# A Helical Minibinder at the Surface of a DUF177 Protein

The target was a bacterial DUF177 domain-containing protein. Its binding site comprised an acidic patch, a largely hydrophobic central surface bordered by strands, and a helix near the C-terminus.

Target sequence: MTDLKFNLAQLLREEMGSRRDYEFTEQALPLDEQLMLREVRGTVRFTRTASGVWANAKAQGVVRIMCVRSLEEFDYPVEVAFADQFHAVVDIFTGGGLPQPTEDDPFLLNELHMADIGEALREYTLLALPLNPVSPAYRDQPVSYTVQSEGLEDDDEVMEVAPERSAEQDGGEPDVQALKAWAERHNRRSGRS

The binder was a 63-residue miniprotein with two helices joined by a loop.

Starting sequence: MSRRRRRRLARLRASLYKIKRKLPASPGRSPEEVWEEVEEDMRELERLAEEYLREEEERRRRQ

Here is the predicted structure of the unmutated complex.
């Protein structure tokens, strides 16, 4: 496991508006237990702010993900850009603890003044991935094709693909209410709690 | 979008992708074997969805 951590102690000693630019490459960045962003390359600019630093980053790489039409894995190219605040937790001059930010669950520098952009990259990359990936070879096949997939003699709905979404949802956020209902049906059928 | 909301949605997506990798009928596996593999992931997905919806409702009330 590699990390994308940057020591910003010197930047934190400088005046607001001071900046550092970094280029980075990584062979692999885990997105979760089973997804990996590979061949990562990008840039990040950190700008000193009153409470820490502002990170402005761009990155690209590939994720091996399953095509919902062919059910085969393929390499999906990803480009992600983000900008977000990383709050200091220790005062660089006094060594004392700093007040907790009022923001809910913000990015934080660690006690050694390191920014871990891998954490931010992981979150933004996961949101950039399509919910229903389709490889280029199958891009023009009808959507109803996946509804007709019955590969098993047992008619068990647990074995079905996740609910189809409207065309509007294919490029956006998941319908969390529908996902909850889908999970509830399968969990109740199995006798799970 | 706040980071908290983003993090929750990212976890939901990761959970869903885990399930989607396991659900397709793989040659040589019974439906019961597939279900055993996704059982924990399906419970996690339900939990994450419940948490997300609960917090979105709370956020809406504070507005």
């Amino acid at each position: 496991m590699t990390d994308l951590k940057f020591n910003l102690a010197q930047l934190l000693r400088e005046e607001m508006g001071s900046r550092r630019d970094y280029e980075f490459t990584e062979q692999a960045l885990p997105l979760d237990e089973q997804l990996m962003l590979r061949e990562v390359r990008g840039t990040v600019r950190f700008t000193r702010t009153a409470s820490g630093v502002w990170a402005n980053a761009k990155a690209q790489g590939v994720v091996r993900i399953m095509c919902v039409r062919s059910l085969e894995e393929f390499d999906y190219p990803v480009e992600v850009a983000f900008a977000d605040q990383f709050h200091a937790v220790v005062d660089i001059f006094t060594g004392g603890g700093l007040p907790q930010p009022t923001e809910d669950d913000p990015f934080l520098l660690n006690e050694l003044h390191m920014a871990d952009i891998g954490e931010a990259l992981r979150e933004y990359t996961l949101l950039a991935l399509p919910l229903n990936p389709v490889s280029p070879a199958y891009r023009d096949q009808p959507v109803s094709y996946t509804v007709q997939s019955e590969g098993l003699e047992d008619d068990d709905e647990v074995m079905e693909v996740a609910p189809e979404r409207s065309a509007e949802q294919d490029g956006g956020e998941p319908d969390v209410q529908a996902l909850k209902a889908w999970a509830e049906r399968h969990n109740r059928r199995s006798g799970r709690s | 979008m706040s980071r908290r909301r983003r993090r929750r949605l990212a976890r939901l997506r990761a959970s869903l992708y885990k399930i989607k990798r396991k659900l397709p009928a793989s040659p040589g596996r019974s439906p019961e074997e597939v279900w055993e593999e996704v059982e924990e992931d399906m419970r996690e997905l339900e939990r994450l969805a419940e948490e997300y919806l609960r917090e979105e409702e709370e956020r809406r009330r504070r507005q």

Each step applied one or two mutations to the baseline, meaning the best design up to that point. All structures and outcomes described here were computed predictions, and none was measured in a laboratory.

## The C-terminal helix and the central surface

In step 1, predicted binding with Lys22→His and Ala49→Val worsened sharply. Binder Lys22, in the first helix, had made no consistent contact, while Ala49, in the second, had rested against target Lys180. The variant could not be placed reliably on the target. A branched valine may have crowded a close approach between helices, but the effects of the two mutations could not be separated.

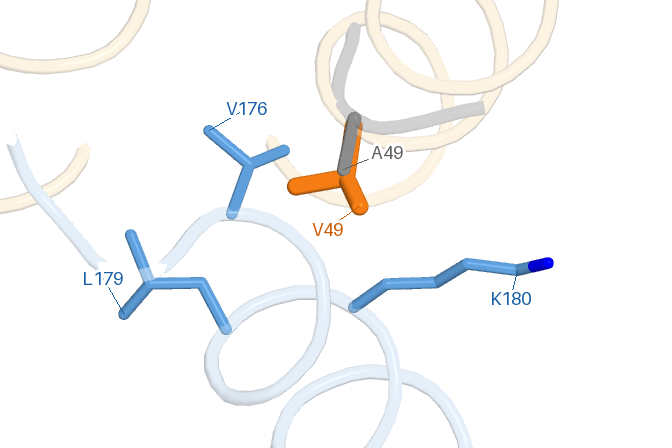
Ala49→Val, overlaid on the earlier pose near target Val176, Leu179 and Lys180, with the old side chain gray, the new one orange and target residues blue. Here and below, any dashes link polar atoms that lie close in one sampled model; the text counts only contacts that most of the models share.

Tyr17→Phe, applied in step 2, yielded a tighter predicted binder and became the baseline. In the binder's first helix, the tyrosine had lain against target Leu35, Ile65, Leu129, Pro130 and Leu131, hydrogen-bonding to the backbone of Leu129 and Pro130. Phenylalanine kept the packing without those bonds, and binder Arg6 gained a salt bridge to target Glu123. Burying a hydroxyl means stripping water from it, and here the hydrogen bonds may not have repaid that cost.

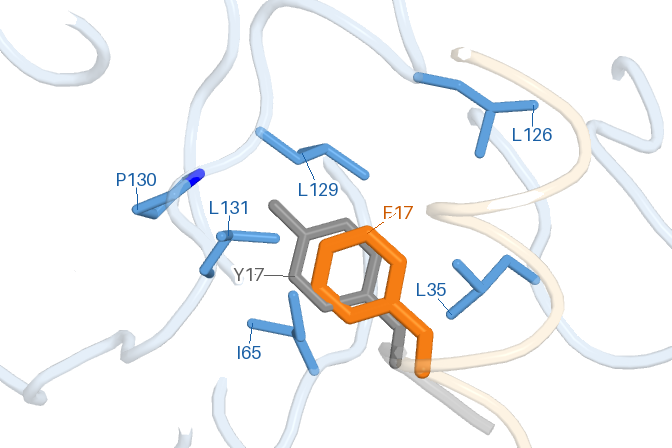
Tyr17→Phe among target Leu35, Ile65, Leu129, Pro130 and Leu131.

For Lys18→Gln in step 3, modelled binding was much lower. This first-helix lysine had formed a salt bridge with target Glu33, whereas glutamine only leaned on target Gln34. The bridges from binder Arg5 and Arg6 to target Glu173 and Glu123 also disappeared. Glutamine is long and polar but neutral, which suggested that the positive charge mattered here.

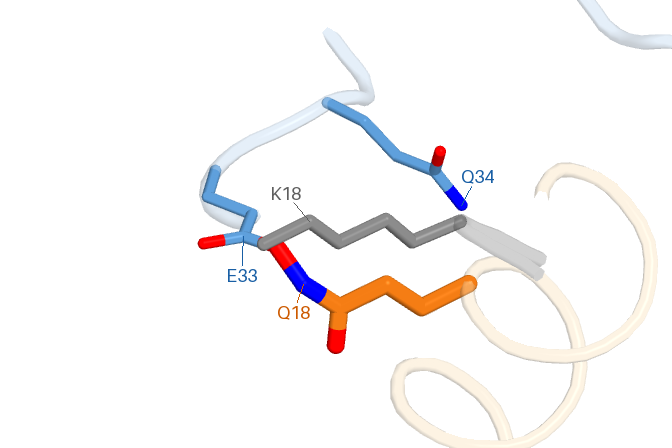
Lys18→Gln beside target Glu33 and Gln34.

Step 4 placed Tyr52→Ala in the binder's second helix, and predicted affinity decreased relative to the baseline. Alanine still touched target Val176, as tyrosine had, but binder Leu12 lost its contact with that valine. The large ring probably helped the two binder helices enclose Val176 in a way that a methyl group could not.

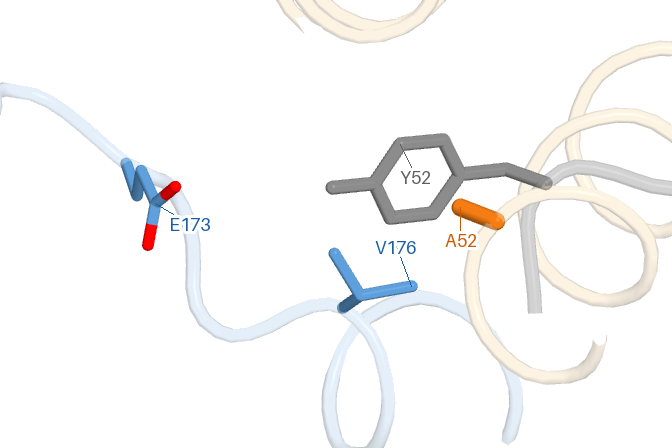
Tyr52→Ala near target Glu173 and Val176.

The variant of step 5, Leu23→Val with Glu46→His, was expected to bind far less avidly than the baseline. Binder Leu23, at the end of the first helix, had only grazed target Met159. Binder Glu46, in the second, had hydrogen-bonded to target Asn187 while lying against the like-charged Glu184. Removing that repulsion might have seemed helpful, yet no dependable pose emerged to show which mutation did the harm.

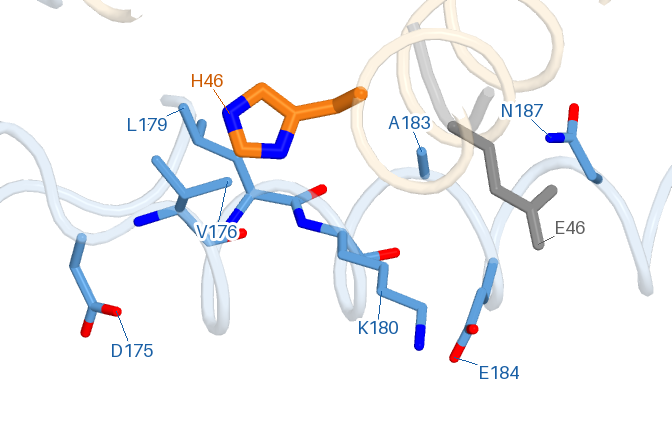
Glu46→His, overlaid on the earlier pose near target Lys180, Ala183, Glu184 and Asn187.

## The acidic patch and the edges of the site

In step 6, computed binding with Arg6→His worsened. Early in the binder's first helix, the arginine had bridged to target Asp84 and Glu123 and hydrogen-bonded to Tyr124. Histidine kept only the packing against target Tyr124 and Leu127. Binder Arg3 picked up target Asp84 but gave up its bridges to Asp105 and Glu119. A shorter, mostly neutral side chain seemed a poor match for this cluster of carboxylates.

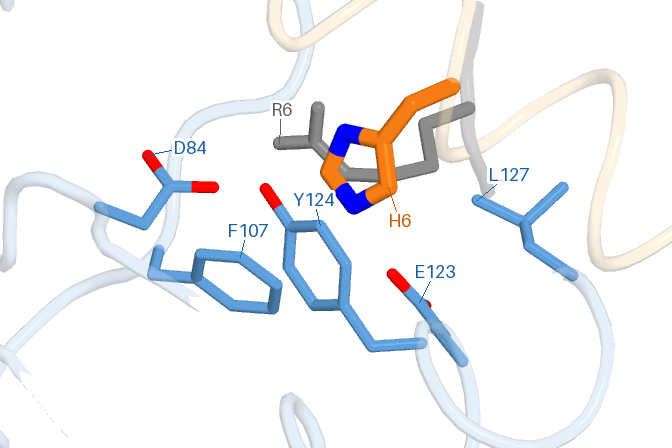
Arg6→His among target Asp84, Glu123, Tyr124 and Leu127.

Arg21→Tyr, applied late in the first helix in step 7, yielded a looser predicted binder. The arginine had formed a salt bridge with target Glu73 and a hydrogen bond to the backbone of target Arg64. Tyrosine lay against target Gln34 and Glu73 and hydrogen-bonded to the latter, probably an incomplete substitute for a charge pair. Elsewhere, binder Pro31 reached target Ser149, while binder Arg5 lost its bridge to target Glu173.

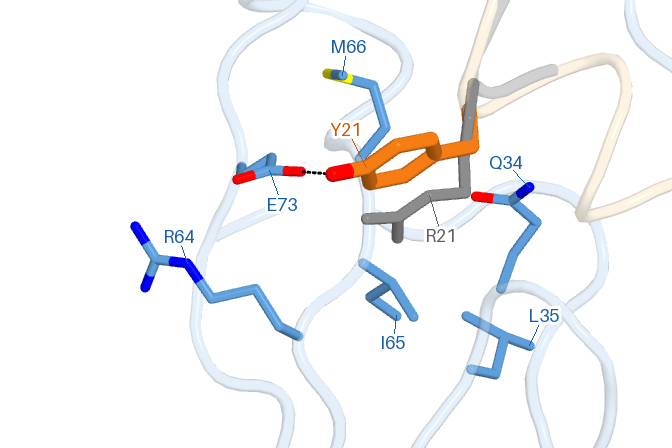
Arg21→Tyr near target Gln34, Arg64 and Glu73.

For Arg3→Leu with Leu12→Ile in step 8, predicted binding was lower. At the start of the binder's first helix, Leu3 preserved packing against target Asp105, Pro106 and Phe107, but not the arginine's salt bridges to Asp105, Glu119 and Glu123. Binder Ile12 met target Val176 just as leucine had. The lost charge was the likelier cause, although neither mutation was tried alone.

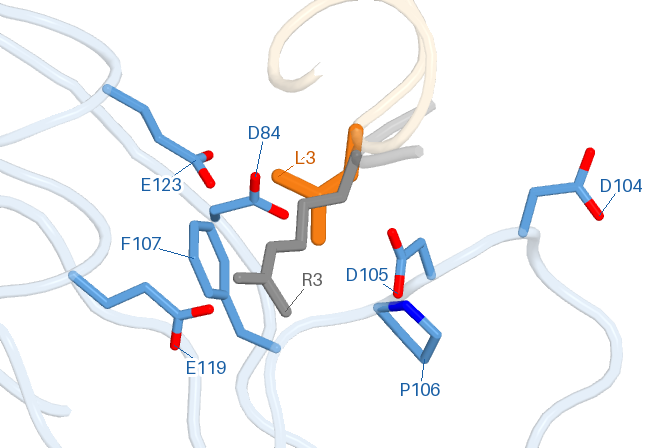
Arg3→Leu among target Asp105, Pro106, Phe107, Glu119 and Glu123.

Step 9 introduced Leu9→Val and Leu53→Tyr, and modelled affinity fell steeply. Binder Leu9, in the first helix, had touched target Leu127 and Pro174, and binder Leu53, in the second, had lain along target Val176, Gln177 and Lys180. The variant's placement was too uncertain to interpret. Valine's shorter reach and weaker helix preference could have contributed, as could tyrosine's bulk.

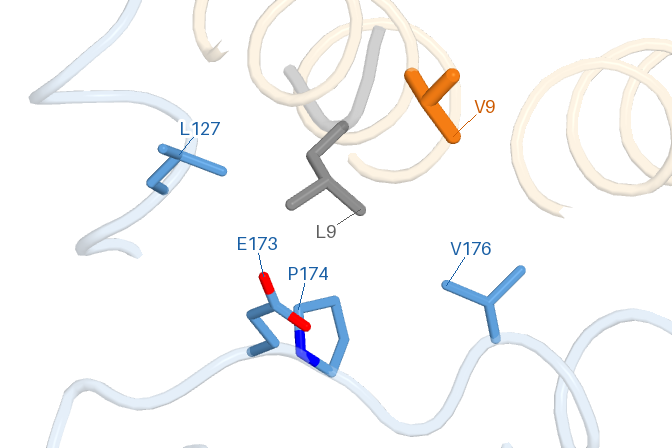
Leu9→Val, overlaid on the earlier pose near target Leu127 and Pro174.

The Leu9→Met variant of step 10 was expected to bind about as well as the baseline. Methionine reached the same target residues, Leu127 and Pro174, as might be anticipated for a flexible hydrophobic side chain of similar size. Binder Leu23 and Pro24 gained contact with target Tyr145, while binder Arg6 lost its bridge to target Glu123 and binder Leu16 left target Trp182. The mutation was not kept.

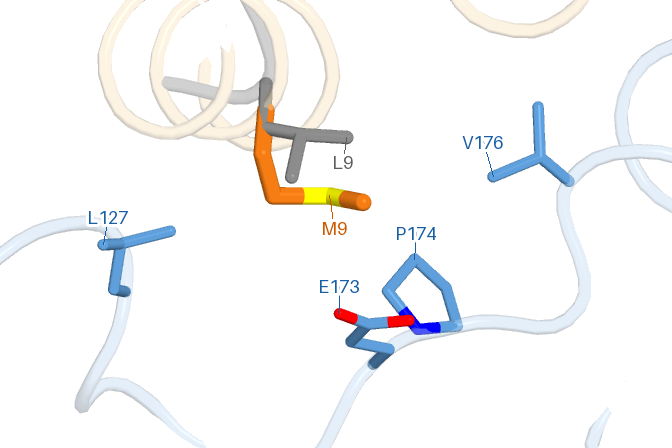
Leu9→Met near target Leu127 and Pro174.

## The target's loops and neighbouring helices

In step 11, predicted binding with Arg11→Asp and Lys20→Gln improved, and both first-helix mutations joined Phe17 in the baseline. Binder Arg11 had lacked a stable partner, whereas aspartate formed a salt bridge with target Arg122. Binder Lys20 had hydrogen-bonded to target Asn132 and the backbone of Leu131; glutamine instead rested on target Met66 and bonded to the backbone of Val161.

Among other shifts, binder Arg13 gained a bridge to target Asp175, and binder Phe17 exchanged target Ile65 for Leu126. Matching a basic residue on a mostly acidic surface made chemical sense, as did placing a neutral amide beside methionine, so either mutation or both could have been responsible.

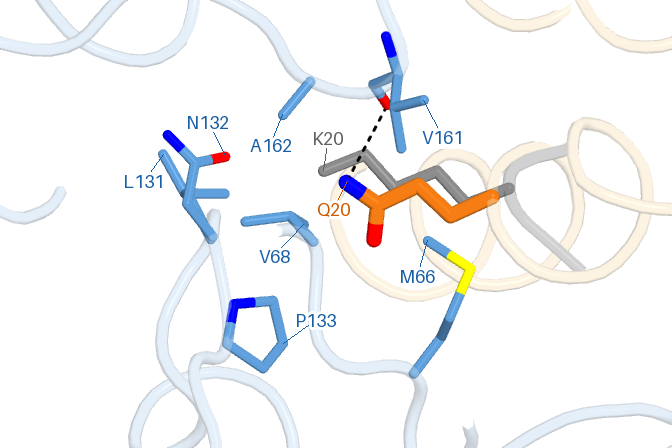
Lys20→Gln among target Met66, Leu131, Asn132 and Val161.

Leu16→Tyr and Leu23→Ile, applied to the first helix in step 12, yielded a binder predicted to equal the baseline, which stayed unchanged. Tyrosine kept the leucine's contacts with target Leu131, Leu179 and Trp182, lost Pro163, and added a hydrogen bond to the Leu131 backbone. Binder Ile23 stayed on target Trp182 but traded Val161 for Met159. Both positions retained hydrophobic packing, perhaps explaining the even result.

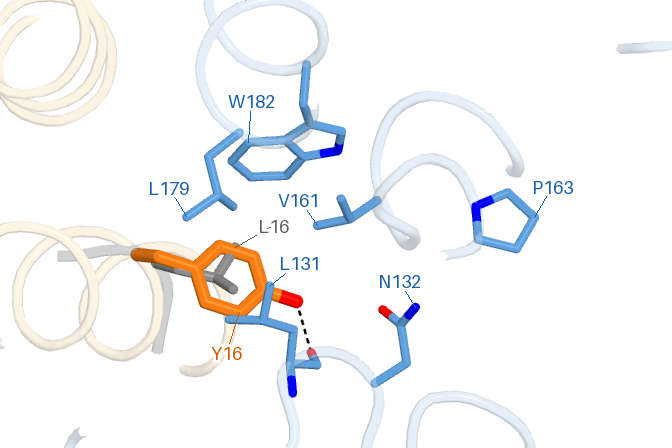
Leu16→Tyr among target Leu131, Pro163, Leu179 and Trp182.

For Leu16→Tyr alone in step 13, computed binding was steady, and the baseline kept its leucine. Tyrosine again bonded to the backbone of target Leu131 and packed against Leu131, Leu179 and Trp182, with Val161 replacing Pro163. Binder Lys18 lost its bridge to target Glu33, and binder Gln20 its bond to target Val161, while binder Arg13 gained a bond to the backbone of target Leu126. Gains and losses apparently cancelled.

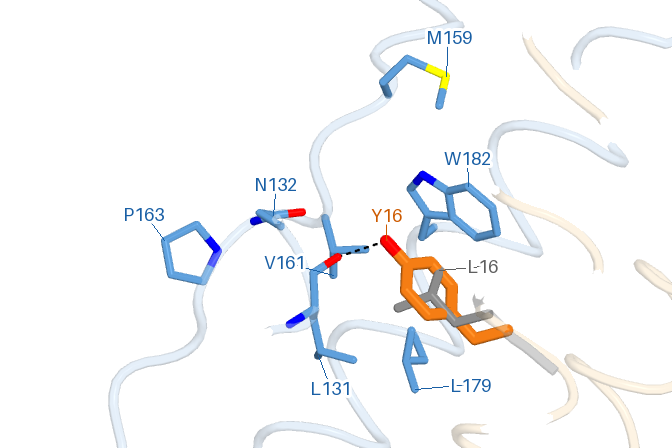
Leu16→Tyr near target Leu131, Val161, Leu179 and Trp182.

Step 14 put Leu53→Phe and Arg60→His in the binder's second helix, and predicted affinity decreased. The leucine had rested on target Val176 and Gln177, and the arginine had bridged to target Glu173. Neither replacement held a lasting contact, and the binder shifted, separating its Leu12 from target Val176 and its Leu16 from target Leu131. As in step 9, an aromatic residue at binder position 53 accompanied a loss, but again a second mutation clouded the cause.

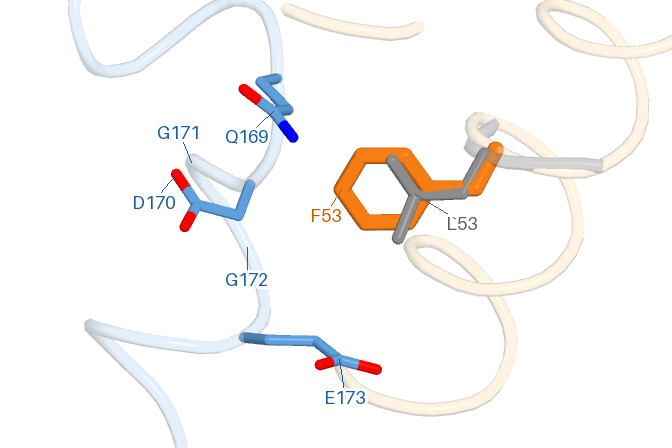
Leu53→Phe, with the old binder overlaid on the new pose near target Gln169, Asp170 and Glu173.

## Around target Trp182 and the binder's turn

The Ile19→Val variant of step 15 was expected to bind about as avidly as the baseline and was not carried forward. Both side chains reached target Trp182 from the first helix, so isoleucine's extra carbon appeared dispensable. Binder Leu12 gained contact with target Leu179, while binder Arg13 lost its bridge to target Asp175 and binder Gln20 left target Met66.

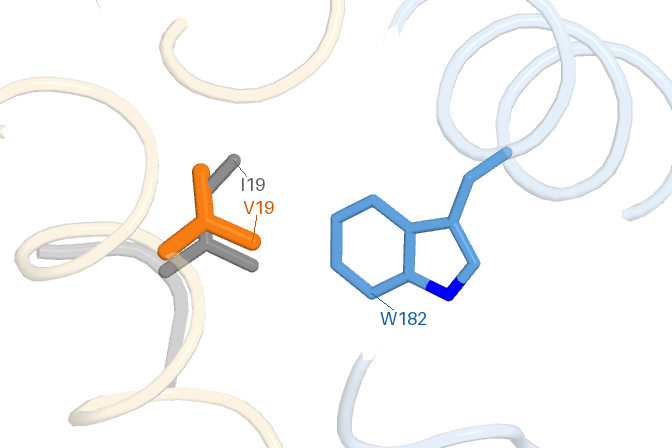
Ile19→Val beside target Trp182.

In step 16, modelled binding with Leu16→Tyr and Leu45→Phe held, and neither was adopted. Binder Tyr16 once more added a bond to the backbone of target Leu131 while staying against Leu179 and Trp182. In the binder's second helix, Phe45 kept the leucine's contact with target Ala183 but exchanged Trp182 for Leu179. Binder Glu50 gained a salt bridge to target Lys180 as binder Arg13 lost its own to target Asp175. This surface seemed to accommodate larger rings without rewarding them.

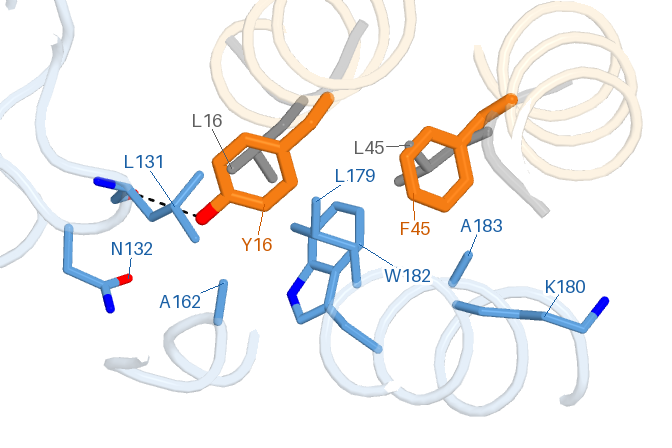
Leu16→Tyr and Leu45→Phe near target Leu131, Leu179, Trp182 and Ala183.

Ile19→Val and Glu56→Lys, applied in step 17, yielded a far looser predicted binder. Binder position 19 no longer held target Trp182. In the second helix, binder Glu56 had had no regular partner, and lysine merely brushed target Glu173. Binder Leu12 also lost target Val176, and binder Gln20 lost target Met66 and Val161. Because Ile19→Val alone had been neutral, the result implicated Glu56→Lys, by itself or in combination, though the local contacts did not explain so large a drop.

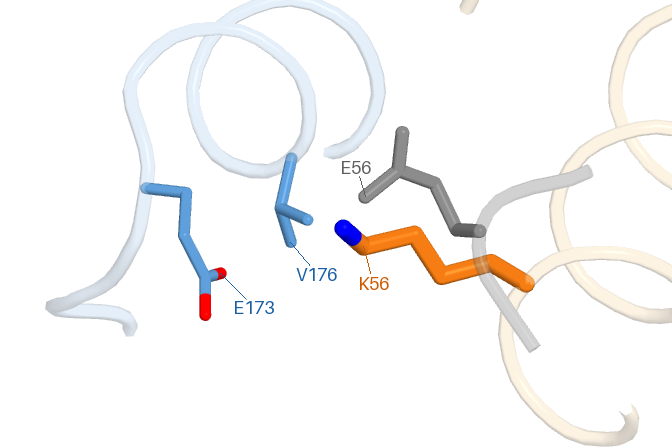
Glu56→Lys near target Glu173 and Val176.

For Pro31→Ala in step 18, predicted binding was steady, and the proline stayed. At the start of the binder's second helix, it had rested on target Leu152, whereas alanine only skimmed target Val147 and Ser149. Binder Glu39 gained a salt bridge to target Arg192. The proline's contact may have been minor, or the new bridge may have offset its loss.

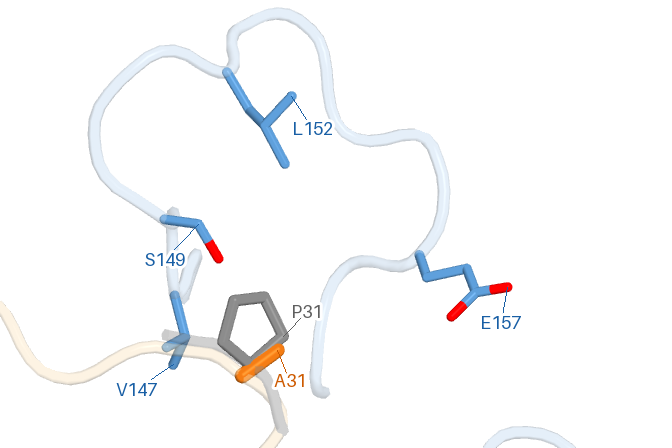
Pro31→Ala near target Val147, Ser149 and Leu152.

## The interface as a whole

The best design was the baseline established in step 11, carrying Arg11→Asp, Tyr17→Phe and Lys20→Gln. It was predicted to bind far better than the starting design, and its interface was modelled with confidence.

Final sequence: MSRRRRRRLADLRASLFKIQRKLPASPGRSPEEVWEEVEEDMRELERLAEEYLREEEERRRRQ

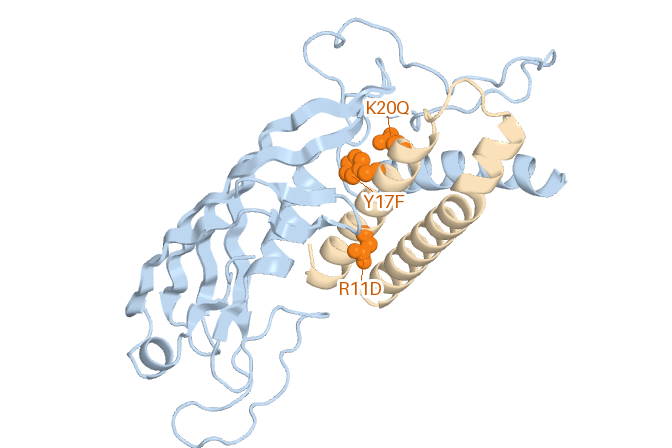
The whole final complex, with the target pale blue, the binder pale orange and the side chains changed by Arg11→Asp, Tyr17→Phe and Lys20→Gln as orange spheres.

Along the binder's first helix, the predictions favored a hydrophobic centre flanked by matched charges. Phenylalanine suited position 17 better than tyrosine, facing target Leu35, Leu126, Leu129 and Pro130. Long basic side chains were favored at binder positions 6, 18 and 21, and probably 3, opposite target Asp84, Glu33, Glu73 and Asp105 respectively. Binder Asp11 and Gln20 were favored as a pair, one meeting target Arg122 and the other target Met66 and Val161.

Against the target's C-terminal helix, the predictions favored hydrophobic cover from binder Leu12, Leu16, Ile19, Leu23, Leu45, Tyr52 and Leu53, with tyrosine preferred to alanine at 52. Binder positions 9, 16, 19, 23, 31 and 45 accepted certain nonpolar or aromatic replacements without predicted gain.

The predictions argued against neutralizing the binder's basic contacts or trimming its Tyr52 to alanine. More tentatively, since the evidence came from paired mutations, they also disfavored valine at binder position 49, histidine at 46 or 60, an aromatic ring at 53 and lysine at 56.